# Editing a minibinder against a GrpB family protein

The target, a GrpB family protein from Liquorilactobacillus ghanensis: MMKVNLNFSVIICMSVLFFSEALKKHIFLRNYLSAHEIERREYCKIKSKGAKLYPDNISKYIEYKSGFIDEIYKNM

The starting binder, 84 residues long: SKNEEKELISYLIELIEDIHKASRKIKSLQKHAKKNKRLIKLLKKMKKDEATQEDGEEYMKTFSEYKKLVNANPKSKQVLESVQ

Folding the sequences together gives this model.
């Protein structure tokens, strides 16, 4: 049976490709909020309130946050 | 470079941790959350330069299974796209 030697760089590359759009958004948002304290504090409030309003409805929780997040993504 | 790769590993861990937190709250995504947790554990070993060839093989098997789970459940795709 042929033995395949895995390269961890290939493993990481395949993972990055699969997650690519989500990963780009994550990195952008993390860096943006690190540089913009007012927006960071506001997003924390939005997350806390959304979690209280929709503790059992992930779709509504995501929708609740999306208005704020989509405005940030316009800066991409 | 090795520094760039470890930075990518760190970003992957952060993202998959957020996906895990969302997925574990959803009844139909419990298997997904289990795979997320395993991927995170293996990525942390890779970041520390402690992963073996067997760990890499387990990562690829778990990753393949996770991709199938995502393709089979539309709510999983929604979480991936909106978890931030």
């Amino acid at each position: 049976m042929m033995k395949v030697n895995l390269n961890f760089s290939v493993i990481i590359c395949m993972s990055v490709l699969f997650f690519s759009e989500a990963l780009k958004k994550h990195i952008f948002l993390r860096n943006y909020l690190s540089a913009h304290e007012i927006e960071r504090r506001e997003y924390c409030k939005i997350k806390s309130k959304g979690a209280k309003l929709y503790p059992d409805n992930i779709s509504k929780y995501i929708e609740y946050k999306s208005g704020f997040i989509d405005e940030i993504y316009k800066n991409m | 470079s090795k520094n760039e790769e470890k930075e990518l590993i760190s970003y992957l861990i952060e993202l998959i941790e957020d996906i895990h937190k969302a997925s574990r709250k959803i009844k139909s995504l419990q298997k997904h959350a289990k795979k997320n947790k395993r991927l995170i554990k293996l990525l942390k070993k890779m970041k520390k330069d402690e992963a073996t060839q067997e760990d890499g093989e387990e990562y690829m098997k778990t990753f393949s299974e996770y991709k199938k789970l995502v393709n089979a459940n539309p709510k999983s795709k929604q979480v991936l796209e909106s978890v931030q």

The site centres on a hydrophobic, helical stretch of the target that includes F8, I11, I12, V16, F18 and F19, followed by the more polar H26 and R30. Binder helices 1 and 3 cover this stretch, while helix 4 and the tail reach target S59 and I62.

All structures and binding outcomes here are computer predictions, not measurements. Each round edits the parent, meaning the best design so far.

## Round 1: L8A + I16L + E57K

Binder L8 grazes target I12, binder I16 rests on target F19, and binder E57 has no steady partner. What does L8A + I16L + E57K do to affinity?

Prediction: Nothing meaningful; modelled affinity holds steady and the parent stays. A8 brushes target I12 and V16, L16 keeps target F19, and K57 reaches target L6. Binder I19 and L80 lose target F19 and F18, respectively. Gains and losses may cancel.

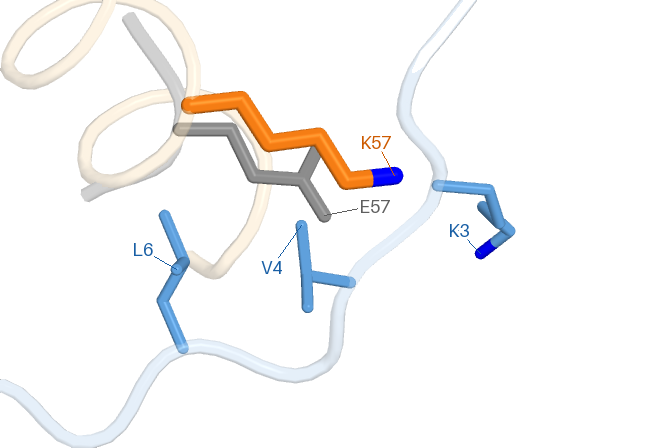
E57K, with the old side chain gray, the new one orange, and target K3, V4 and L6 blue. Each close-up shows one of several predicted models, with close polar atoms joined by dashes; the discussion ignores those that don't recur across predictions.

## Round 2: K67F

Binder K67, in helix 3, lies against target F18. Which binds more tightly, the K67F variant or the parent?

Prediction: The parent is expected to. F67 also meets target F18, so the ring adds no partner. The contacts do not explain the decline.

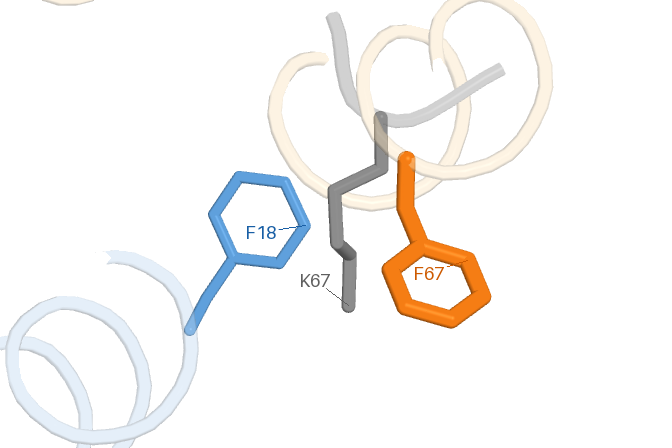
K67F beside target F18.

## Round 3: L12Q + I19F + L80W

Binder L12 nestles among target I12, S15, V16, F19 and L23. Binder I19 and L80 also touch target F19, and L80 reaches target F18. Is L12Q + I19F + L80W stronger, weaker or unchanged?

Prediction: Far weaker in the model, which cannot place the binder reliably. Burying a polar glutamine or crowding target F19 with larger rings could be responsible, but no single edit can be blamed.

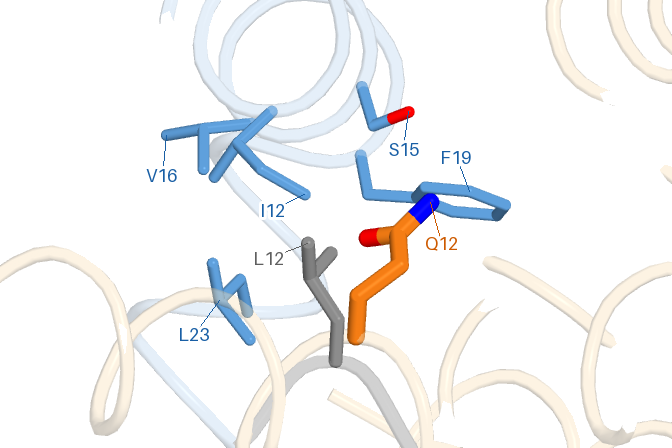
L12Q, laid onto the parent's pose, with target I12, S15, V16, F19 and L23.

## Round 4: S82N

Binder S82, in the tail, touches target I62. Would S82N raise or lower binding?

Prediction: Raise it, most likely, and S82N is carried forward. N82 still touches target I62. Its amide offers more ways to hydrogen bond, though the contacts at this stage show no reason for the gain.

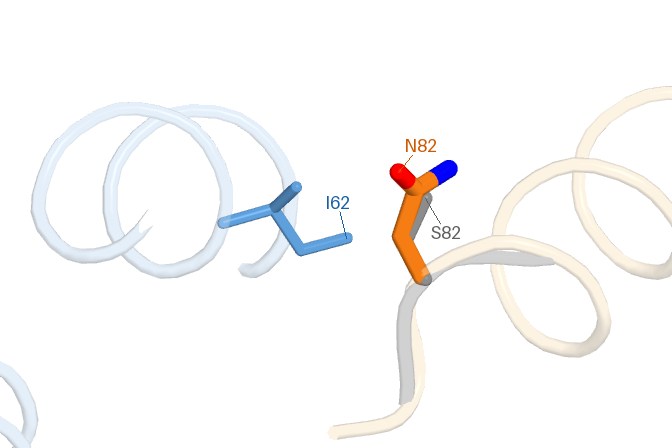
S82N beside target I62.

## Round 5: G56D

Binder G56, in helix 3, lightly contacts target L6, F8 and I11. If the parent acquires G56D, which way does binding move?

Prediction: Sharply downward, most likely, with no dependable bound arrangement. Glycine probably lets the helix approach a hydrophobic patch that has neither room nor a partner for a carboxylate.

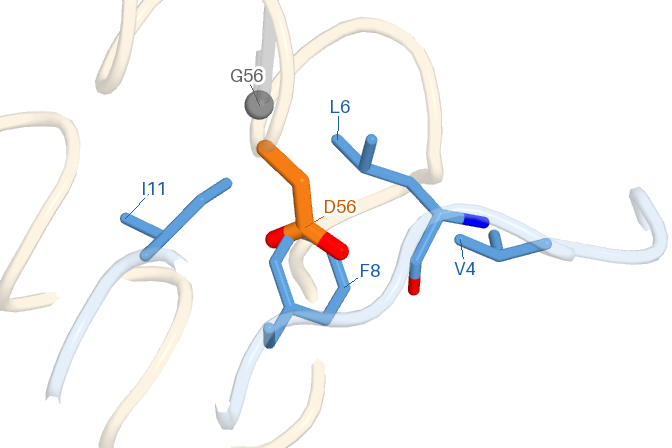
G56D, laid onto the parent's pose, with target V4, L6, F8 and I11.

## Round 6: Q84R

The binder's terminal Q84 lies against target H26 and L29 and hydrogen bonds to that histidine, while its backbone bonds to target Y43 and K65. Is the Q84R variant at least as good as the parent?

Prediction: No, its computed binding falls far short. R84 keeps the packing and the bond to target Y43, but loses those to H26 and K65. Arginine may be unable to reproduce the shorter amide's bonding geometry.

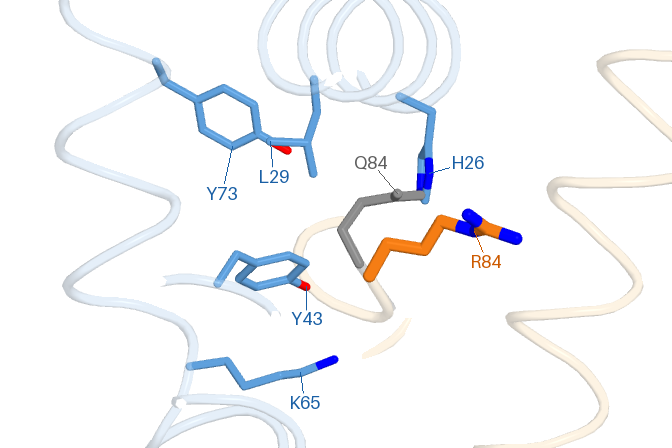
Q84R with target H26, L29, Y43, K65 and Y73.

## Round 7: Y11L + E14W + Q78L

In binder helix 1, Y11 touches target I27 and R30, while E14 hydrogen bonds to target H26 and forms a salt bridge with R30. Binder Q78, in helix 4, hydrogen bonds to target S59. What does Y11L + E14W + Q78L do to affinity?

Prediction: It raises modelled affinity, and all three edits join the parent. L11 keeps target I27, W14 spans target H26, I27 and R30, and L78 meets target I62 and E63.

Elsewhere, binder D18 gains a hydrogen bond to target H26, binder K25 reaches target I58, and binder E81 forms a salt bridge with target K25. Binder L80 and N82 lose target F18 and I62, respectively. Broader nonpolar coverage plausibly outweighs the lost polar bonds, but the credit belongs to the set.

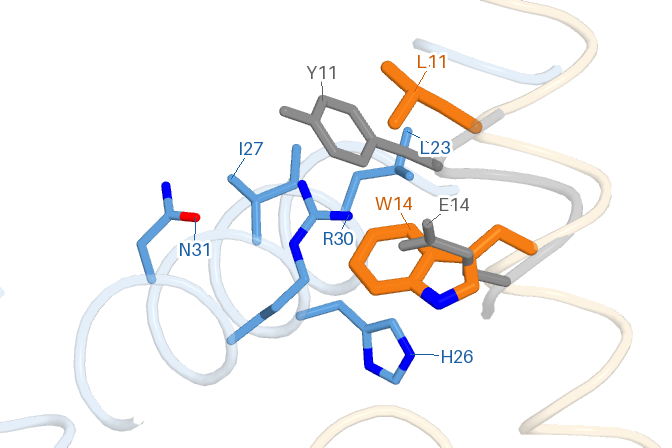
E14W and Y11L with target L23, H26, I27, R30 and N31.

## Round 8: T52E

Binder T52, in the loop before helix 3, just grazes target F8. Which binds more tightly, the T52E variant or the parent?

Prediction: The parent, by a wide computed margin. The variant has no trustworthy placement, so the cause is uncertain. Glutamate may disturb the loop or bring charge too near a hydrophobic surface.

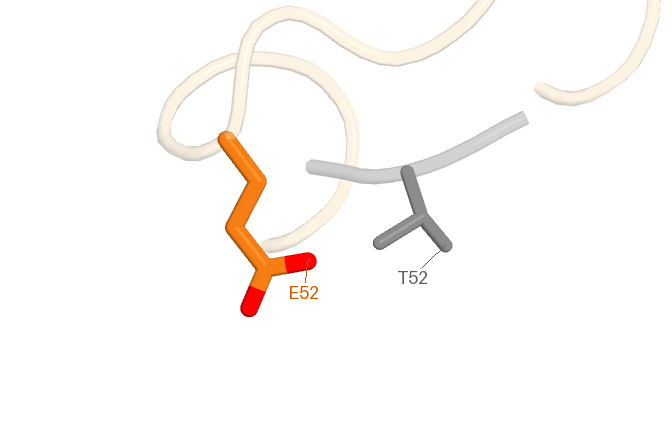
T52E, laid onto the parent's pose, with no target residue near enough to draw.

## Round 9: D18H

Binder D18, in helix 1, touches and hydrogen bonds to target H26. Does D18H make a stronger binder, a weaker one, or no difference?

Prediction: A weaker one, as modelled. H18 has no steady partner, although binder V83 now touches target H26. Losing the aspartate's hydrogen bond is the likely cost.

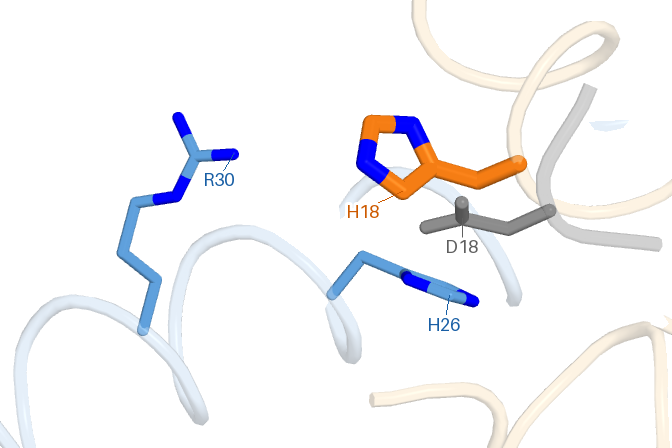
D18H with target H26 and R30.

## Round 10: E81M

Binder E81, in helix 4, lies against target K25 in a salt bridge, and its backbone bonds to target Y73. Would E81M raise or lower binding?

Prediction: It is expected to raise it, and the edit is kept. M81 retains the backbone bond and covers target E21, A22 and K25, while binder K75 reaches target S59. Wider packing, and removing a negative charge near target E21, may more than repay the salt bridge.

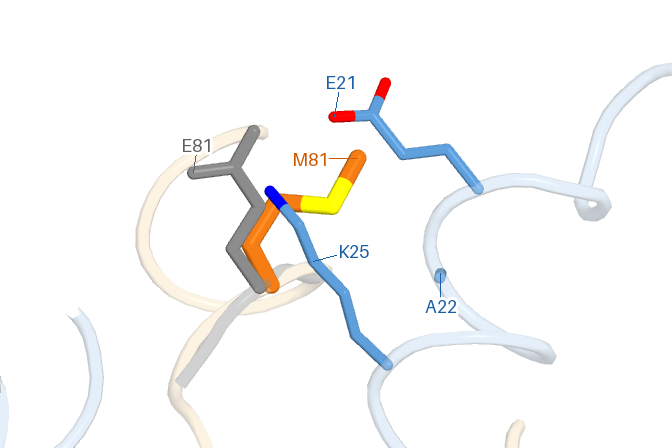
E81M with target E21, A22 and K25.

## Round 11: E5R

Binder E5, early in helix 1, touches and hydrogen bonds to target S9. If the parent acquires E5R, where does binding go?

Prediction: Downward, most likely. R5 keeps the bond and adds target I12, and binder I19 and L80 gain target F19. However, binder I26 and K75 lose target S59, and binder L78 loses target E63. The longer side chain may shift the binder at the expense of distant contacts.

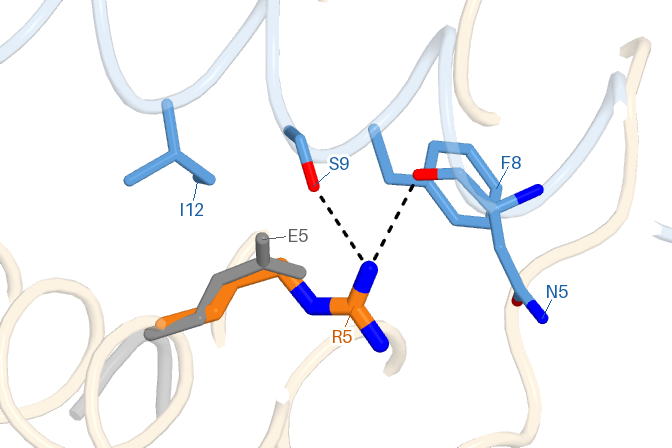
E5R with target N5, F8, S9 and I12.

## Round 12: V83P

Binder V83, in the tail, bonds through its backbone to target K65. Does the V83P variant at least equal the parent?

Prediction: Yes, its computed binding roughly matches, though the parent stays. P83 keeps the bond and adds target H26 and L29. Contacts elsewhere are gained with target V4 and F19 and lost with I27 and S59, suggesting an even trade.

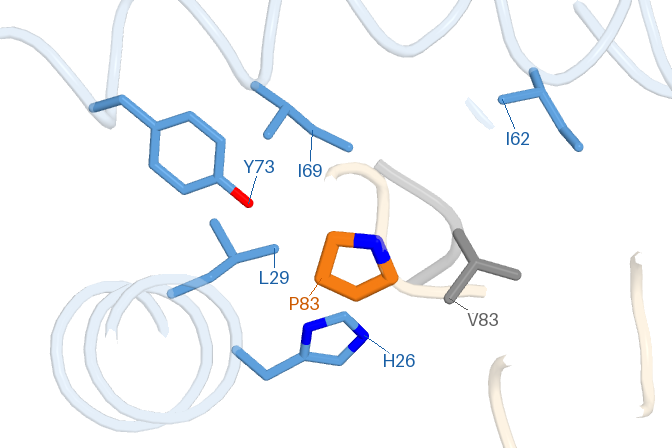
V83P with target H26, L29, I62, I69 and Y73.

## Round 13: M81Y

Binder M81 covers target E21, A22 and K25, with a backbone bond to target Y73. What does M81Y do to affinity?

Prediction: It raises modelled affinity, giving a new parent. Y81 keeps the same partners, and its ring may cover them more fully. Binder Q53 also bonds to the backbone of target V4 and binder L80 meets target F19, while binder K75 leaves target S59.

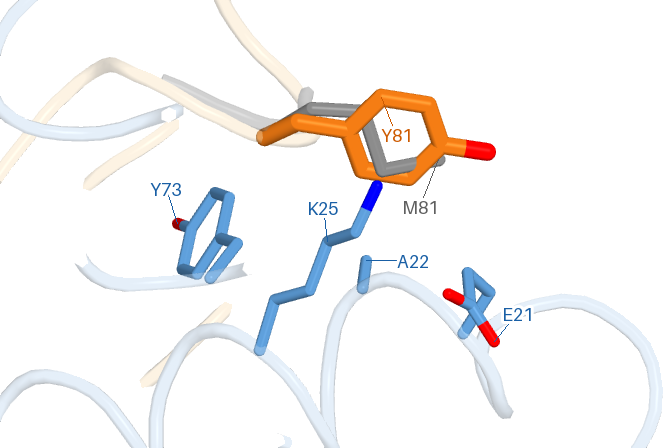
M81Y with target E21, A22, K25 and Y73.

## Round 14: E57D

Binder E57, in helix 3, now rests against target L6. Which binds more tightly, the E57D variant or the parent?

Prediction: Neither; they look equivalent in the model, and E57 stays. The shorter D57 has no steady partner, suggesting that this contact contributes little.

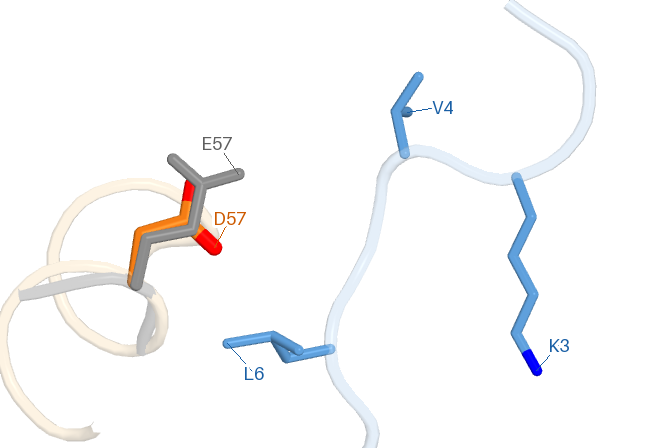
E57D with target K3, V4 and L6.

## Round 15: L8E

Binder L8, in helix 1, now sits against target V16. Does L8E count as stronger, weaker or unchanged?

Prediction: Much weaker, as computed. E8 still meets target V16, probably paying to shed water beside a nonpolar side chain. Despite some new packing elsewhere, binder N82 loses the hydrogen bonds it has by now formed with target S66 and D70, and binder Q84 loses one to the backbone of target H26.

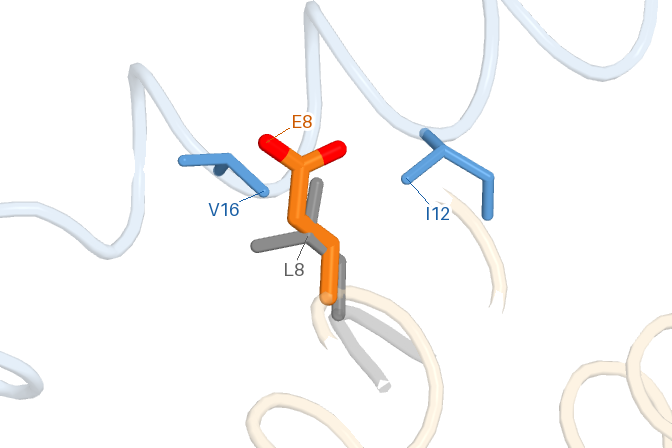
L8E with target I12 and V16.

## Round 16: I9V

Binder I9, in helix 1, contacts target I12. Would I9V raise or lower binding?

Prediction: Neither; binding is expected to stay level, and I9 remains. Valine still reaches target I12, so the extra carbon seems dispensable.

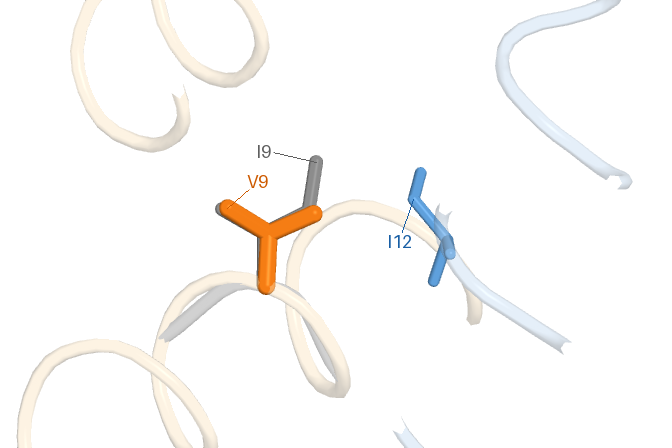
I9V beside target I12.

## Round 17: L12H

Binder L12 fits against target S15, V16 and F19. If the parent acquires L12H, which way does binding move?

Prediction: Downward, most likely. H12 keeps the same neighbours, but a flat, polar ring probably suits this largely hydrophobic spot less well than leucine.

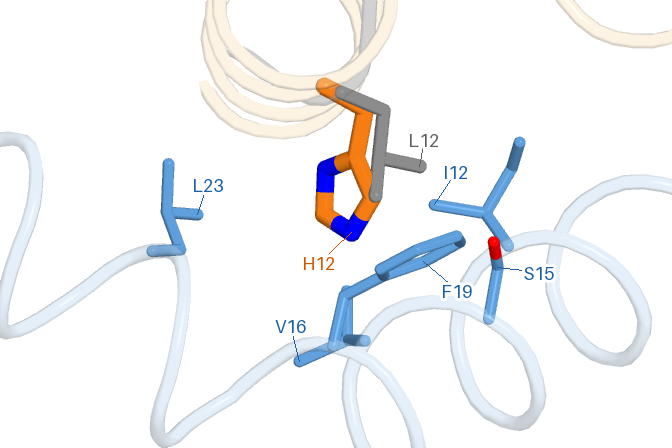
L12H with target I12, S15, V16, F19 and L23.

## What this target wants

The best design overall: SKNEEKELISLLIWLIEDIHKASRKIKSLQKHAKKNKRLIKLLKKMKKDEATQEDGEEYMKTFSEYKKLVNANPKSKLVLYNVQ

It carries Y11L + E14W + Q78L + E81Y + S82N, has a confidently modelled interface, and is predicted to bind far better than the start.

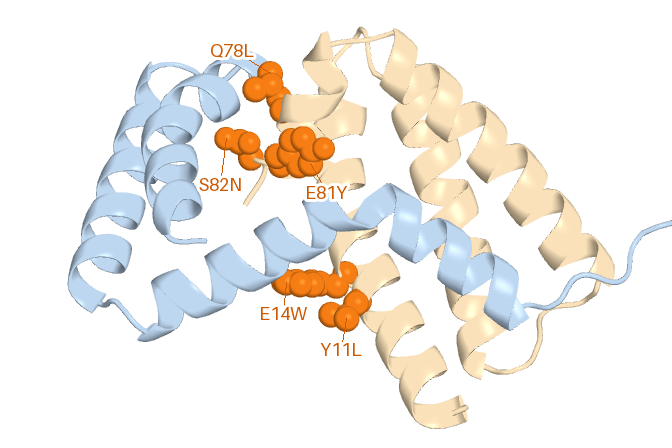
The final complex, with the target pale blue, the binder pale orange and side chains that differ from the start as orange spheres.

The predictions favor a nonpolar face on binder helix 1, with leucine at 8 and 12 and isoleucine or valine at 9. Binder L15, M46, Y59, M60, F63 and Y66 extend the modelled core across target F8 to L23, though none is tested by an edit.

Around that core, they favor tyrosine over methionine over glutamate at binder position 81, and L11, W14 and L78 as a group. Polar side chains suit particular spots: binder D18 and Q84 hydrogen bond to target H26, and binder N82 to target S66 and D70. Binder positions 57 and 83 tolerate the changes tried.

The predictions disfavor acidic residues at binder positions 8, 52 and 56, near the target's hydrophobic stretch, and polar ones at 12. They also argue against arginine at 5 or 84, histidine at 18 and phenylalanine at 67.